A small helical binder for SarZ

The surface that the binder covered on SarZ, a helix-turn-helix transcriptional regulator, lay mainly across two helices, with neighbouring loops and strands along one edge. It offered aromatic and aliphatic side chains, exposed backbone groups and a fringe of charges. No experiments informed this work: the structures and the effects on binding were all computed.

The target sequence was: MNSAFEEETVVNLKLMTIFARLGKSISNKVVPDIKKYGLTPNQFGVLEALYNKGPLTVNEIIVKTLSSSGNIDLVIKNLEKMNLVMKRVSAEDKRCRKVELTEKGWELISTVFPEHVLCVDNMFSRMGLSEKKELSKLMKNLSKSIGEL

The starting binder, 64 residues long, was: MLTKEEREEAKYKRKLLRAQIKIIEESKDKQAKRGASDSIIKVIKRQLKKYKKEEKKYSELLKQ

This is the structural model for those sequences.
């Protein structure tokens, strides 16, 4: 029996499968390195955001880690319990509470993140730089198009 | 006298330290710009000083 779908629909369905498989492949390489430091992926994501961006509000963390608000509040609470982050009132706006790395949090993420960078470099090592730039452009355009729906 | 293996390990450690130093310097600037506490900025500066001293040791070792 012939396909029930037009060629473009078949390609769209293949893209869904490709993205899912790629995501799993990336996670299989990244998650073990994170876990050996006693971190979940969500905990690592929060620490990475604070490391790369500086102090952030909870809402800013949600946006940068693409997590739900309920989930991220629990992640931050657990990181506070581990003494890896703390909440602090902004000197510029007393209504604004920011999450900041502690000394222990800084020492941990500053050790872990460079190793993460090497892992990412290795994962993408078989693709040339111009190919990476074109792929990035296509994925950004697609992400924007989906977000406008 | 460094063996070939010791020389290659020293080169790798120096490369890692140089990457760490660069990443930490960029993060320090972002931390300061976003109003990170003076205490965390002092921690970052102390860590940078330590890593730069260690990188210098490997650079001098590799000149032998």
């Amino acid at each position: 029996m012939n396909s029930a779908f037009e060629e473009e629909t078949v390609v769209n369905l293949k893209l869904m499968t490709i993205f899912a498989r790629l995501g799993k492949s990336i996670s299989n390489k990244v998650v073990p390195d994170i876990k050996k430091y006693g971190l979940t992926p969500n905990q690592f994501g929060v620490l990475e955001a604070l490391y790369n961006k500086g102090p952030l509000t909870v809402n800013e963390i949600i946006v940068k880690t693409l997590s739900s608000s309920g989930n991220i509040d629990l992640v931050i609470k657990n990181l506070e319990k581990m003494n890896l982050v703390m909440k602090r009132v902004s000197a510029e706006d007393k209504r604004c509470r920011k999450v900041e790395l502690t000394e222990k949090g800084w020492e941990l993420i500053s050790t872990v993140f460079p190793e993460h960078v090497l892992c990412v470099d290795n994962m993408f090592s078989r693709m040339g730089l111009s190919e990476k730039k074109e792929l990035s452009k296509l994925m950004k355009n697609l992400s924007k198009s989906i977000g406008e729906l | 006298m460094l063996t070939k293996e010791e020389r290659e390990e020293a080169k790798y450690k120096r490369k890692l330290l140089r990457a760490q130093i660069k990443i930490i310097e960029e993060s320090k600037d972002k931390q300061a710009k976003r109003g990170a506490s003076d205490s965390i900025i002092k921690v970052i500066k102390r860590q940078l000083k330590k890593y730069k001293k260690e990188e210098k040791k490997y650079s001098e070792l590799l000149k032998q």

The binder used two helices joined by a loop. The first ran past the target's Leu118, Phe113 and Tyr51, the loop met its Glu100, and the second lay against its Trp106. In what follows, residues numbered below 50 belong to the binder and the rest to the target. Each round was compared with the reference, the best design up to then, and only improvements were carried forward.

Round 1 tried Ile24His, and the variant's predicted affinity was far lower than that of the reference. Ile24, in the first helix, had packed against the target's Trp106. With histidine, no reliable bound arrangement emerged, so the new contacts could not be read. A polar ring may have fitted poorly where a branched hydrocarbon had been.

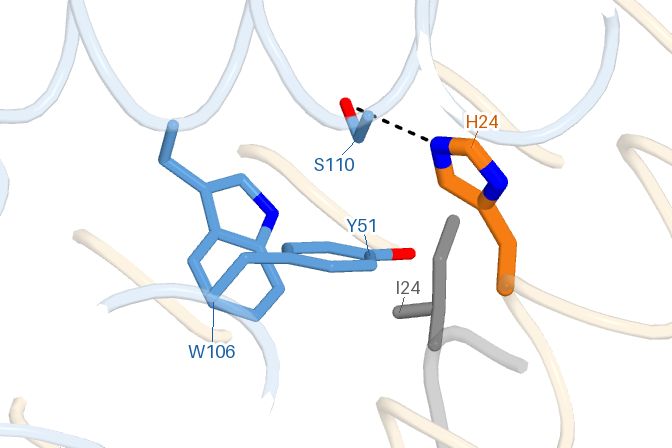
Ile24His near Tyr51, Trp106 and Ser110, with the old side chain gray, the new one orange and the target's residues blue. Dashes in these pictures mark polar contacts in a single prediction; the description keeps to bonds found in a majority of the models.

In round 2, Ile23Ser was predicted to be a stronger binder, and it became the reference. Isoleucine had rested on the target's Tyr51 and Phe113. Serine instead hydrogen-bonded to Tyr51 through both side chain and backbone, and the neighbouring Ile24 gained a backbone bond to the same tyrosine. A small hydroxyl side chain apparently suited this partly polar spot.

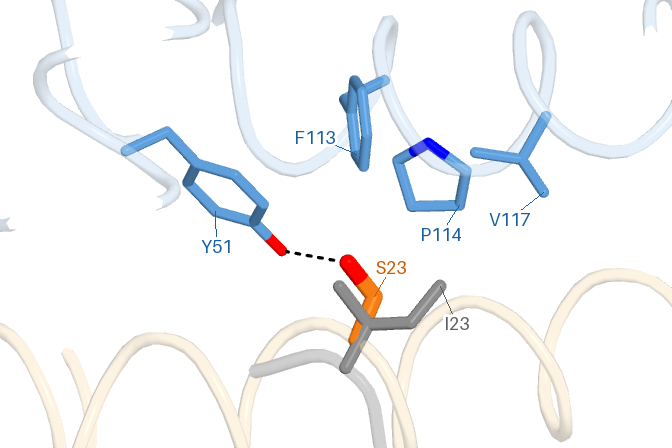
Ile23Ser beside the target's Tyr51, Phe113, Pro114 and Val117.

Round 3 combined Ser23Glu with Arg34Ala, by the model's reckoning a much weaker binder. Glutamate reached the target's Phe113 and Pro114 but lost the side-chain bond to Tyr51. Arg34, at the end of the first helix, had formed a salt bridge with Glu60 and a hydrogen bond to the Pro55 backbone, whereas alanine merely touched Gly54. Either loss could have mattered.

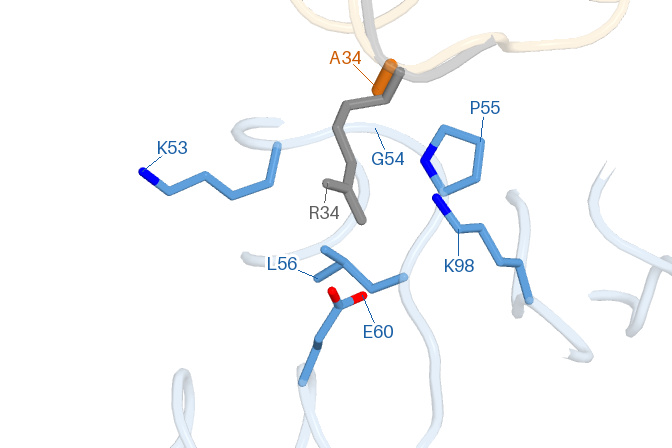
Arg34Ala with the target's Gly54, Pro55, Glu60 and Lys98.

For Ile40Lys, in round 4, the model expected binding to fall steeply. Ile40, early in the second helix, had leaned on the target's Trp106, and the lysine variant could not be placed with confidence. Putting a charge into this hydrophobic contact was a plausible cause.

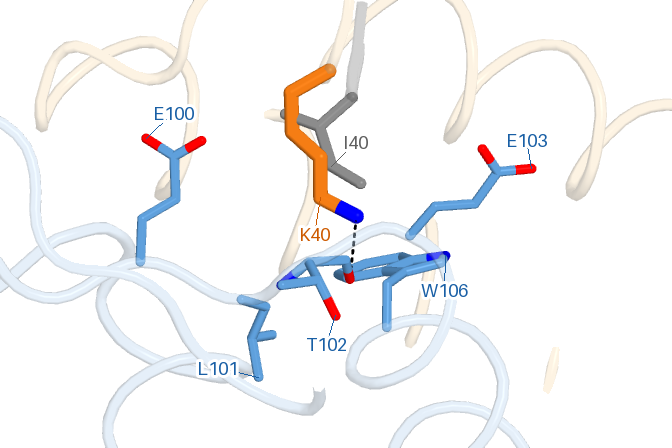
Ile40Lys near the target's Leu101, Glu103 and Trp106.

When Lys30Glu and Gln47Glu were applied in round 5, predicted binding went down. Glu30 lay against the target's Asn52 and Lys53, as lysine had. Glu47, in the second helix, still touched Trp106 but gave up glutamine's hydrogen bonds to Trp106 and Ser110 and brought a negative charge close to Glu107. Ser27 and Gln31 also lost their packing on Trp106. The changes around position 47 looked the likelier cause, though this round could not separate the two replacements.

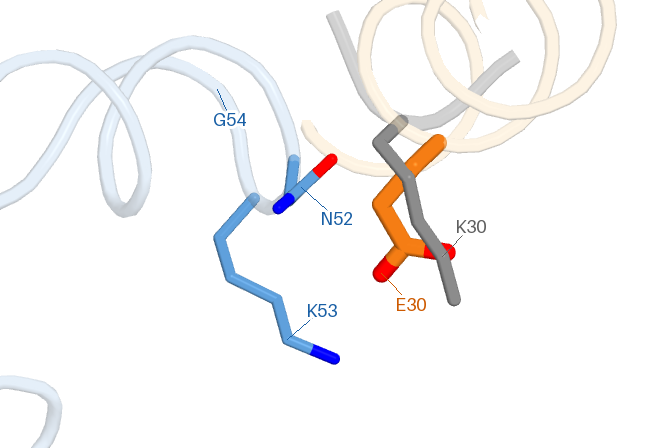
Lys30Glu beside the target's Asn52, Lys53 and Gly54.

In round 6, the Ser37Glu form gripped the modelled target less tightly. Ser37, in the loop, had hydrogen-bonded to the target's Glu100 through both backbone and side chain. Glutamate traded those bonds for a salt bridge with Arg88 while sitting near the like charge of Glu100. The new ion pair seemingly did not repay the cost.

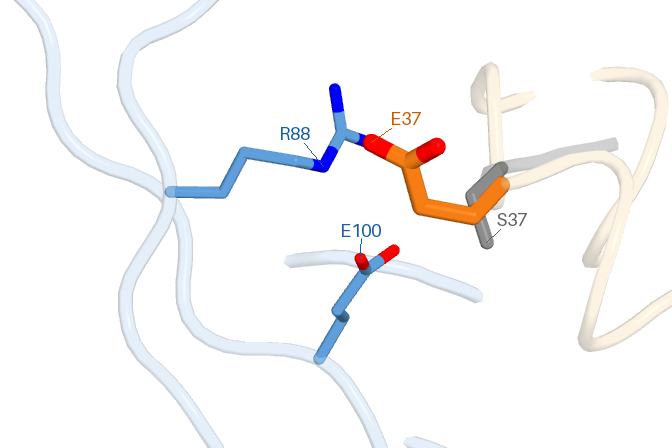
Ser37Glu with the target's Arg88 and Glu100.

Round 7 tried Ser37His, and its computed affinity was lower than the reference's. Histidine packed against the target's Arg88 and preserved the backbone bond to Glu100, but not the side-chain bond. Since it added no negative charge, the result pointed to the value of serine's own hydrogen bond.

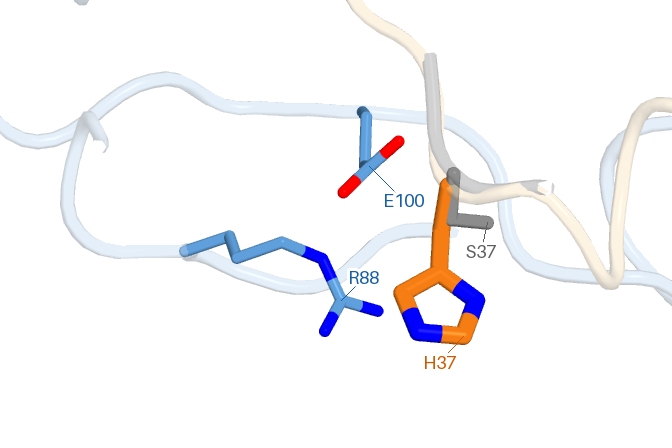
Ser37His with the target's Arg88 and Glu100.

In round 8, Ile40Leu with Val43Phe made a stronger predicted binder, and both entered the reference. Ile40 had contacted the target's Trp106, and leucine added Leu101 and Glu103. Val43 had touched Glu103, and phenylalanine extended across Trp106 and Glu107 as well. Ser27 also gained a hydrogen bond to Trp106. Fuller hydrophobic coverage around the tryptophan probably helped, but the credit belonged to the pair.

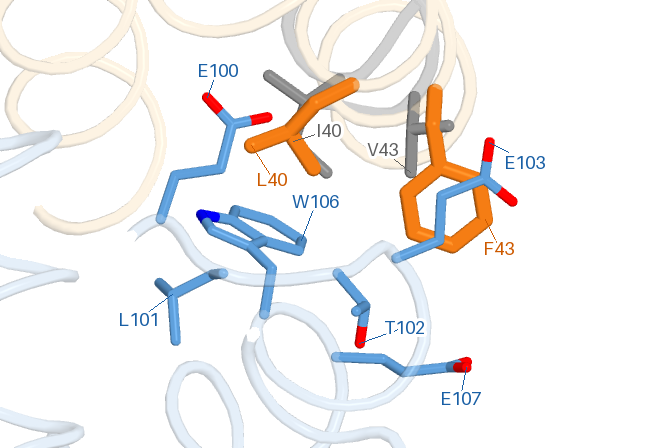
Ile40Leu and Val43Phe against the target's Leu101, Glu103, Trp106 and Glu107.

Round 9 brought Ser39Asp and Ile44Leu, which the model reckoned far weaker than the reference. In the second helix, position 39 only grazed the target's Glu103 before and after, and position 44 stayed on Trp106. Leu40, however, lost its contact with that tryptophan. Altered packing or an extra acid near Glu103 might have contributed, but such modest changes did not fully explain so large a drop.

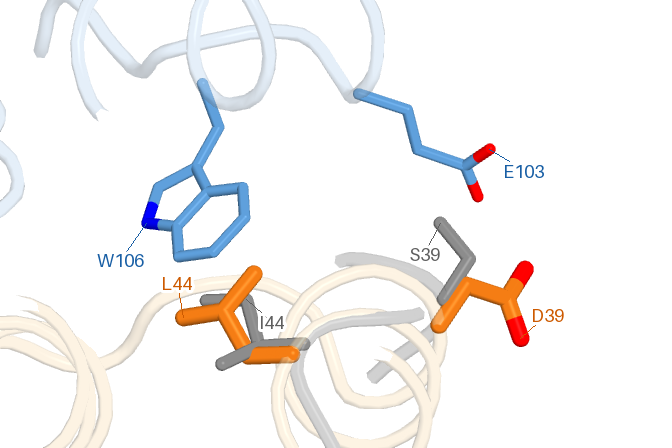
Ser39Asp and Ile44Leu near the target's Glu103 and Trp106.

For Lys30Glu alone, in round 10, the model expected binding to hold roughly steady. Either side chain lay against the target's Asn52 and Lys53, and reversing the charge produced no salt bridge. Although the reference had since changed, this strengthened the suspicion that Gln47Glu had caused the loss in round 5.

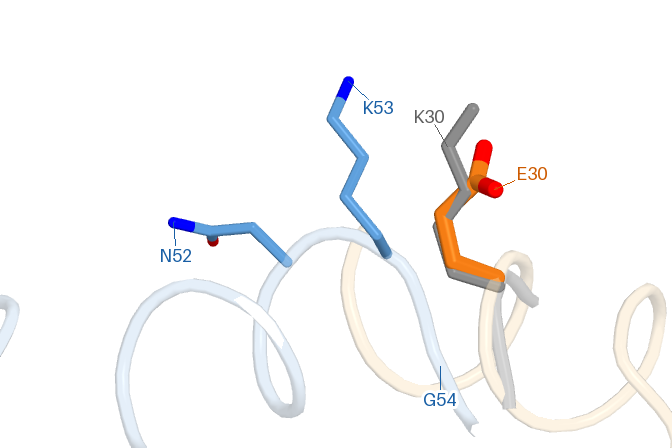
Lys30Glu next to the target's Asn52, Lys53 and Gly54.

With Ile44Val applied in round 11, predicted binding stayed about flat. Valine kept the contact with the target's Trp106, and new first-helix contacts, including Leu16 with Leu118, brought no clear benefit. Valine shares isoleucine's branching next to the backbone, which may have made it an easy substitute.

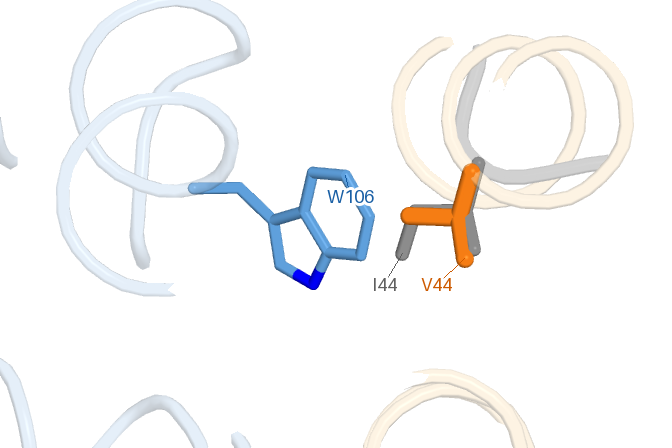
Ile44Val against the target's Trp106.

In round 12, the form carrying Ala36Gly and Ile44Val gripped about as tightly as the reference in the model. Val44 again met the target's Trp106. In the loop, alanine had packed on Pro55, whereas glycine only brushed Pro55 and Glu100. The alanine methyl group appeared to contribute little.

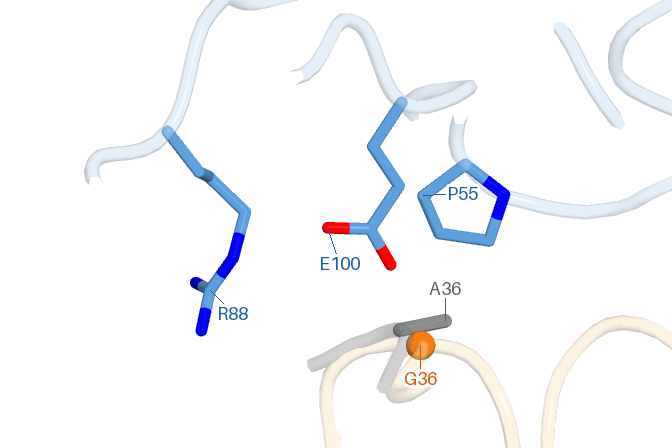
Ala36Gly near the target's Pro55, Arg88 and Glu100.

Round 13 paired Leu40Gly with Phe43Ile, and predicted affinity was far lower. The original side chains had together covered the target's Leu101, Glu103, Trp106 and Glu107, and the variant yielded no dependable complex. Both replacements removed hydrophobic bulk, and glycine could also have destabilized the second helix.

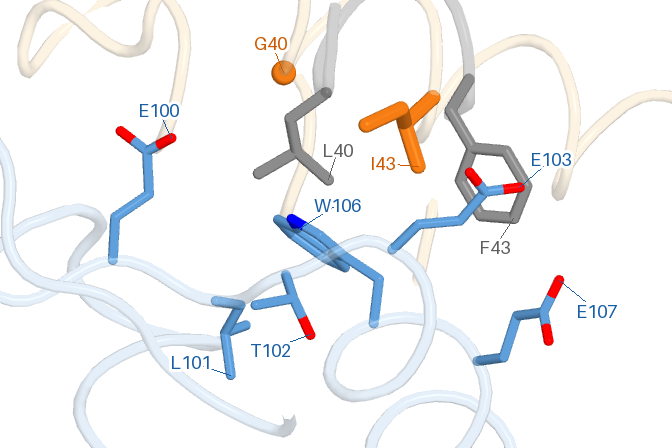
Leu40Gly and Phe43Ile near the target's Leu101, Glu103, Trp106 and Glu107.

In round 14, Gly35Leu was predicted to be about as effective a binder as the reference. This loop position exchanged a backbone hydrogen bond to the target's Arg88 for packing against Glu92. Perhaps the two balanced, or neither mattered much.

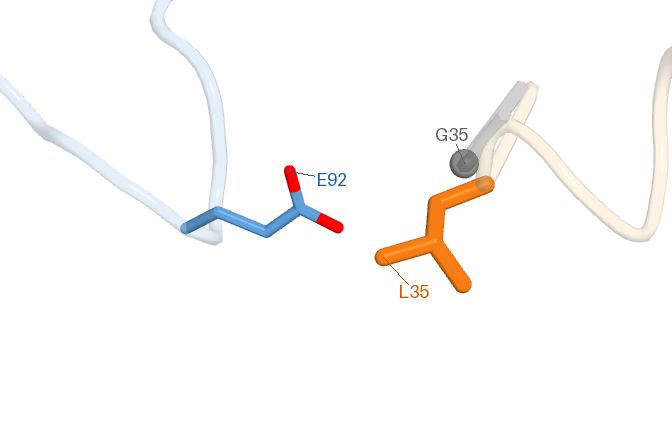
Gly35Leu beside the target's Glu92.

Round 15 joined Arg34Leu to Ser37Thr, a weaker binder by the model's reckoning. Leucine retained contact with the target's Gly54 but lost arginine's Glu60 salt bridge and its hold on Pro55. Threonine touched Arg88 and kept the backbone bond to Glu100, yet its hydroxyl did not reproduce serine's bond. Both losses echoed earlier rounds, and their shares remained unknown.

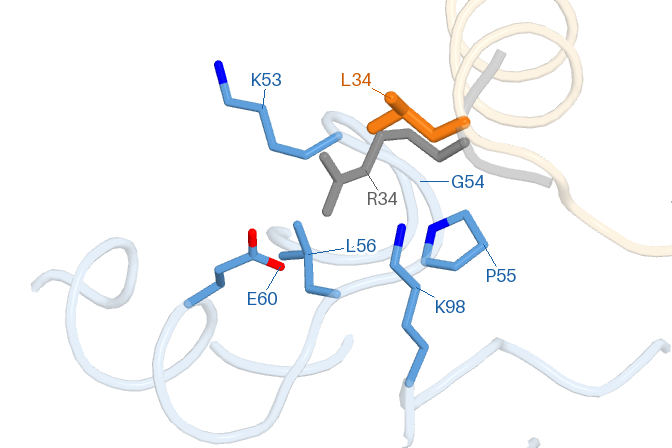
Arg34Leu with the target's Gly54, Pro55, Glu60 and Lys98.

For Ala19Ile, in round 16, the model expected binding to rise, and the replacement joined the reference. Alanine, in the first helix, had made no lasting contact. Isoleucine reached the target's Pro114, Val117 and Leu118, while the binder's Tyr12 and Lys15 settled onto Leu118 and Leu16 onto Pro114. The larger side chain seemed to fill an underused hydrophobic patch.

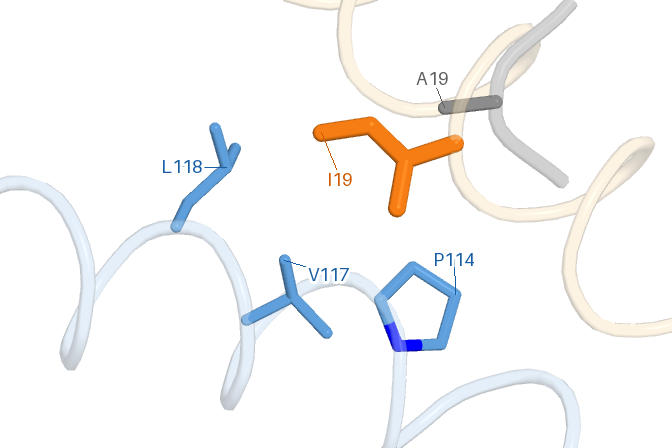
Ala19Ile against the target's Pro114, Val117 and Leu118.

When Ser23Trp and Phe43Arg were applied in round 17, computed binding went sharply down. Tryptophan lay on the target's Tyr51 and Phe113 without serine's hydrogen bond, and the binder's Leu16, Gln20 and Ile24 lost contacts, suggesting that its bulk shifted the first helix. Arginine gained a salt bridge with Glu107 but abandoned phenylalanine's packing on Trp106. Neither effect was isolated.

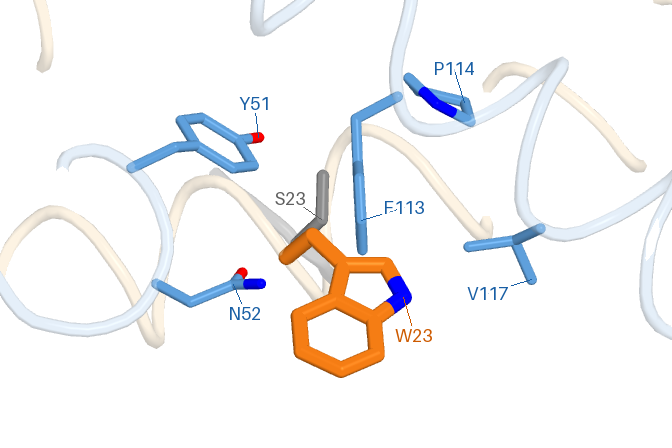
Ser23Trp among the target's Tyr51, Asn52, Phe113, Pro114 and Val117.

In round 18, the Lys15Val form was modelled to grip about as tightly as the reference. Lysine, in the first helix, had packed against the target's Leu118, which the shorter valine scarcely reached. That peripheral contact appeared dispensable.

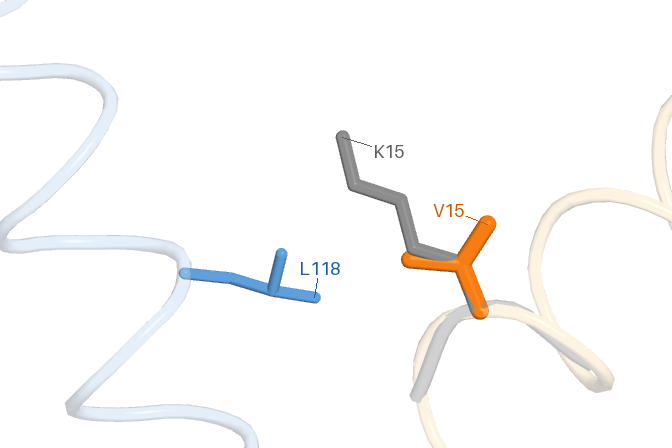
Lys15Val near the target's Leu118.

The best design overall came from round 16 and carried Ala19Ile, Ile23Ser, Ile40Leu and Val43Phe. Its interface was modelled with confidence, and its predicted binding was far better than that of the starting design.

Its sequence was: MLTKEEREEAKYKRKLLRIQIKSIEESKDKQAKRGASDSLIKFIKRQLKKYKKEEKKYSELLKQ

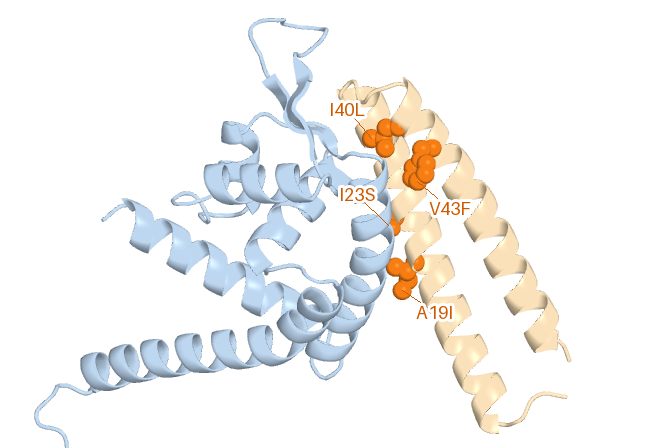
The final complex, with the target pale blue, the binder pale orange and the side chains that differ from the start as orange spheres.

Taken together, the predictions favored hydrophobic coverage of two places on the target. Around Trp106, that meant isoleucine at binder position 24, leucine at 40 paired with phenylalanine at 43, and isoleucine or valine at 44. On Pro114, Val117 and Leu118, it meant isoleucine at 19. They also favored specific polar partners: a small serine at 23 for Tyr51, serine at 37 for Glu100 and, on the evidence of paired replacements only, arginine at 34 for Glu60 and Pro55. The binder's Ser27 and Gln31 bonded to the target's backbone around Tyr51 but were never varied, while positions 15, 30, 35 and 36 tolerated the changes tried.

The predictions argued against histidine at 24, lysine at 40, and glutamate or histidine at 37. Less certainly, they discouraged large side chains at 23, an acid at 47, stripping bulk from 40 and 43, and combining aspartate at 39 with leucine at 44. Variants that gained a salt bridge while giving up an existing hydrogen bond or packing on Trp106 were predicted to bind less well.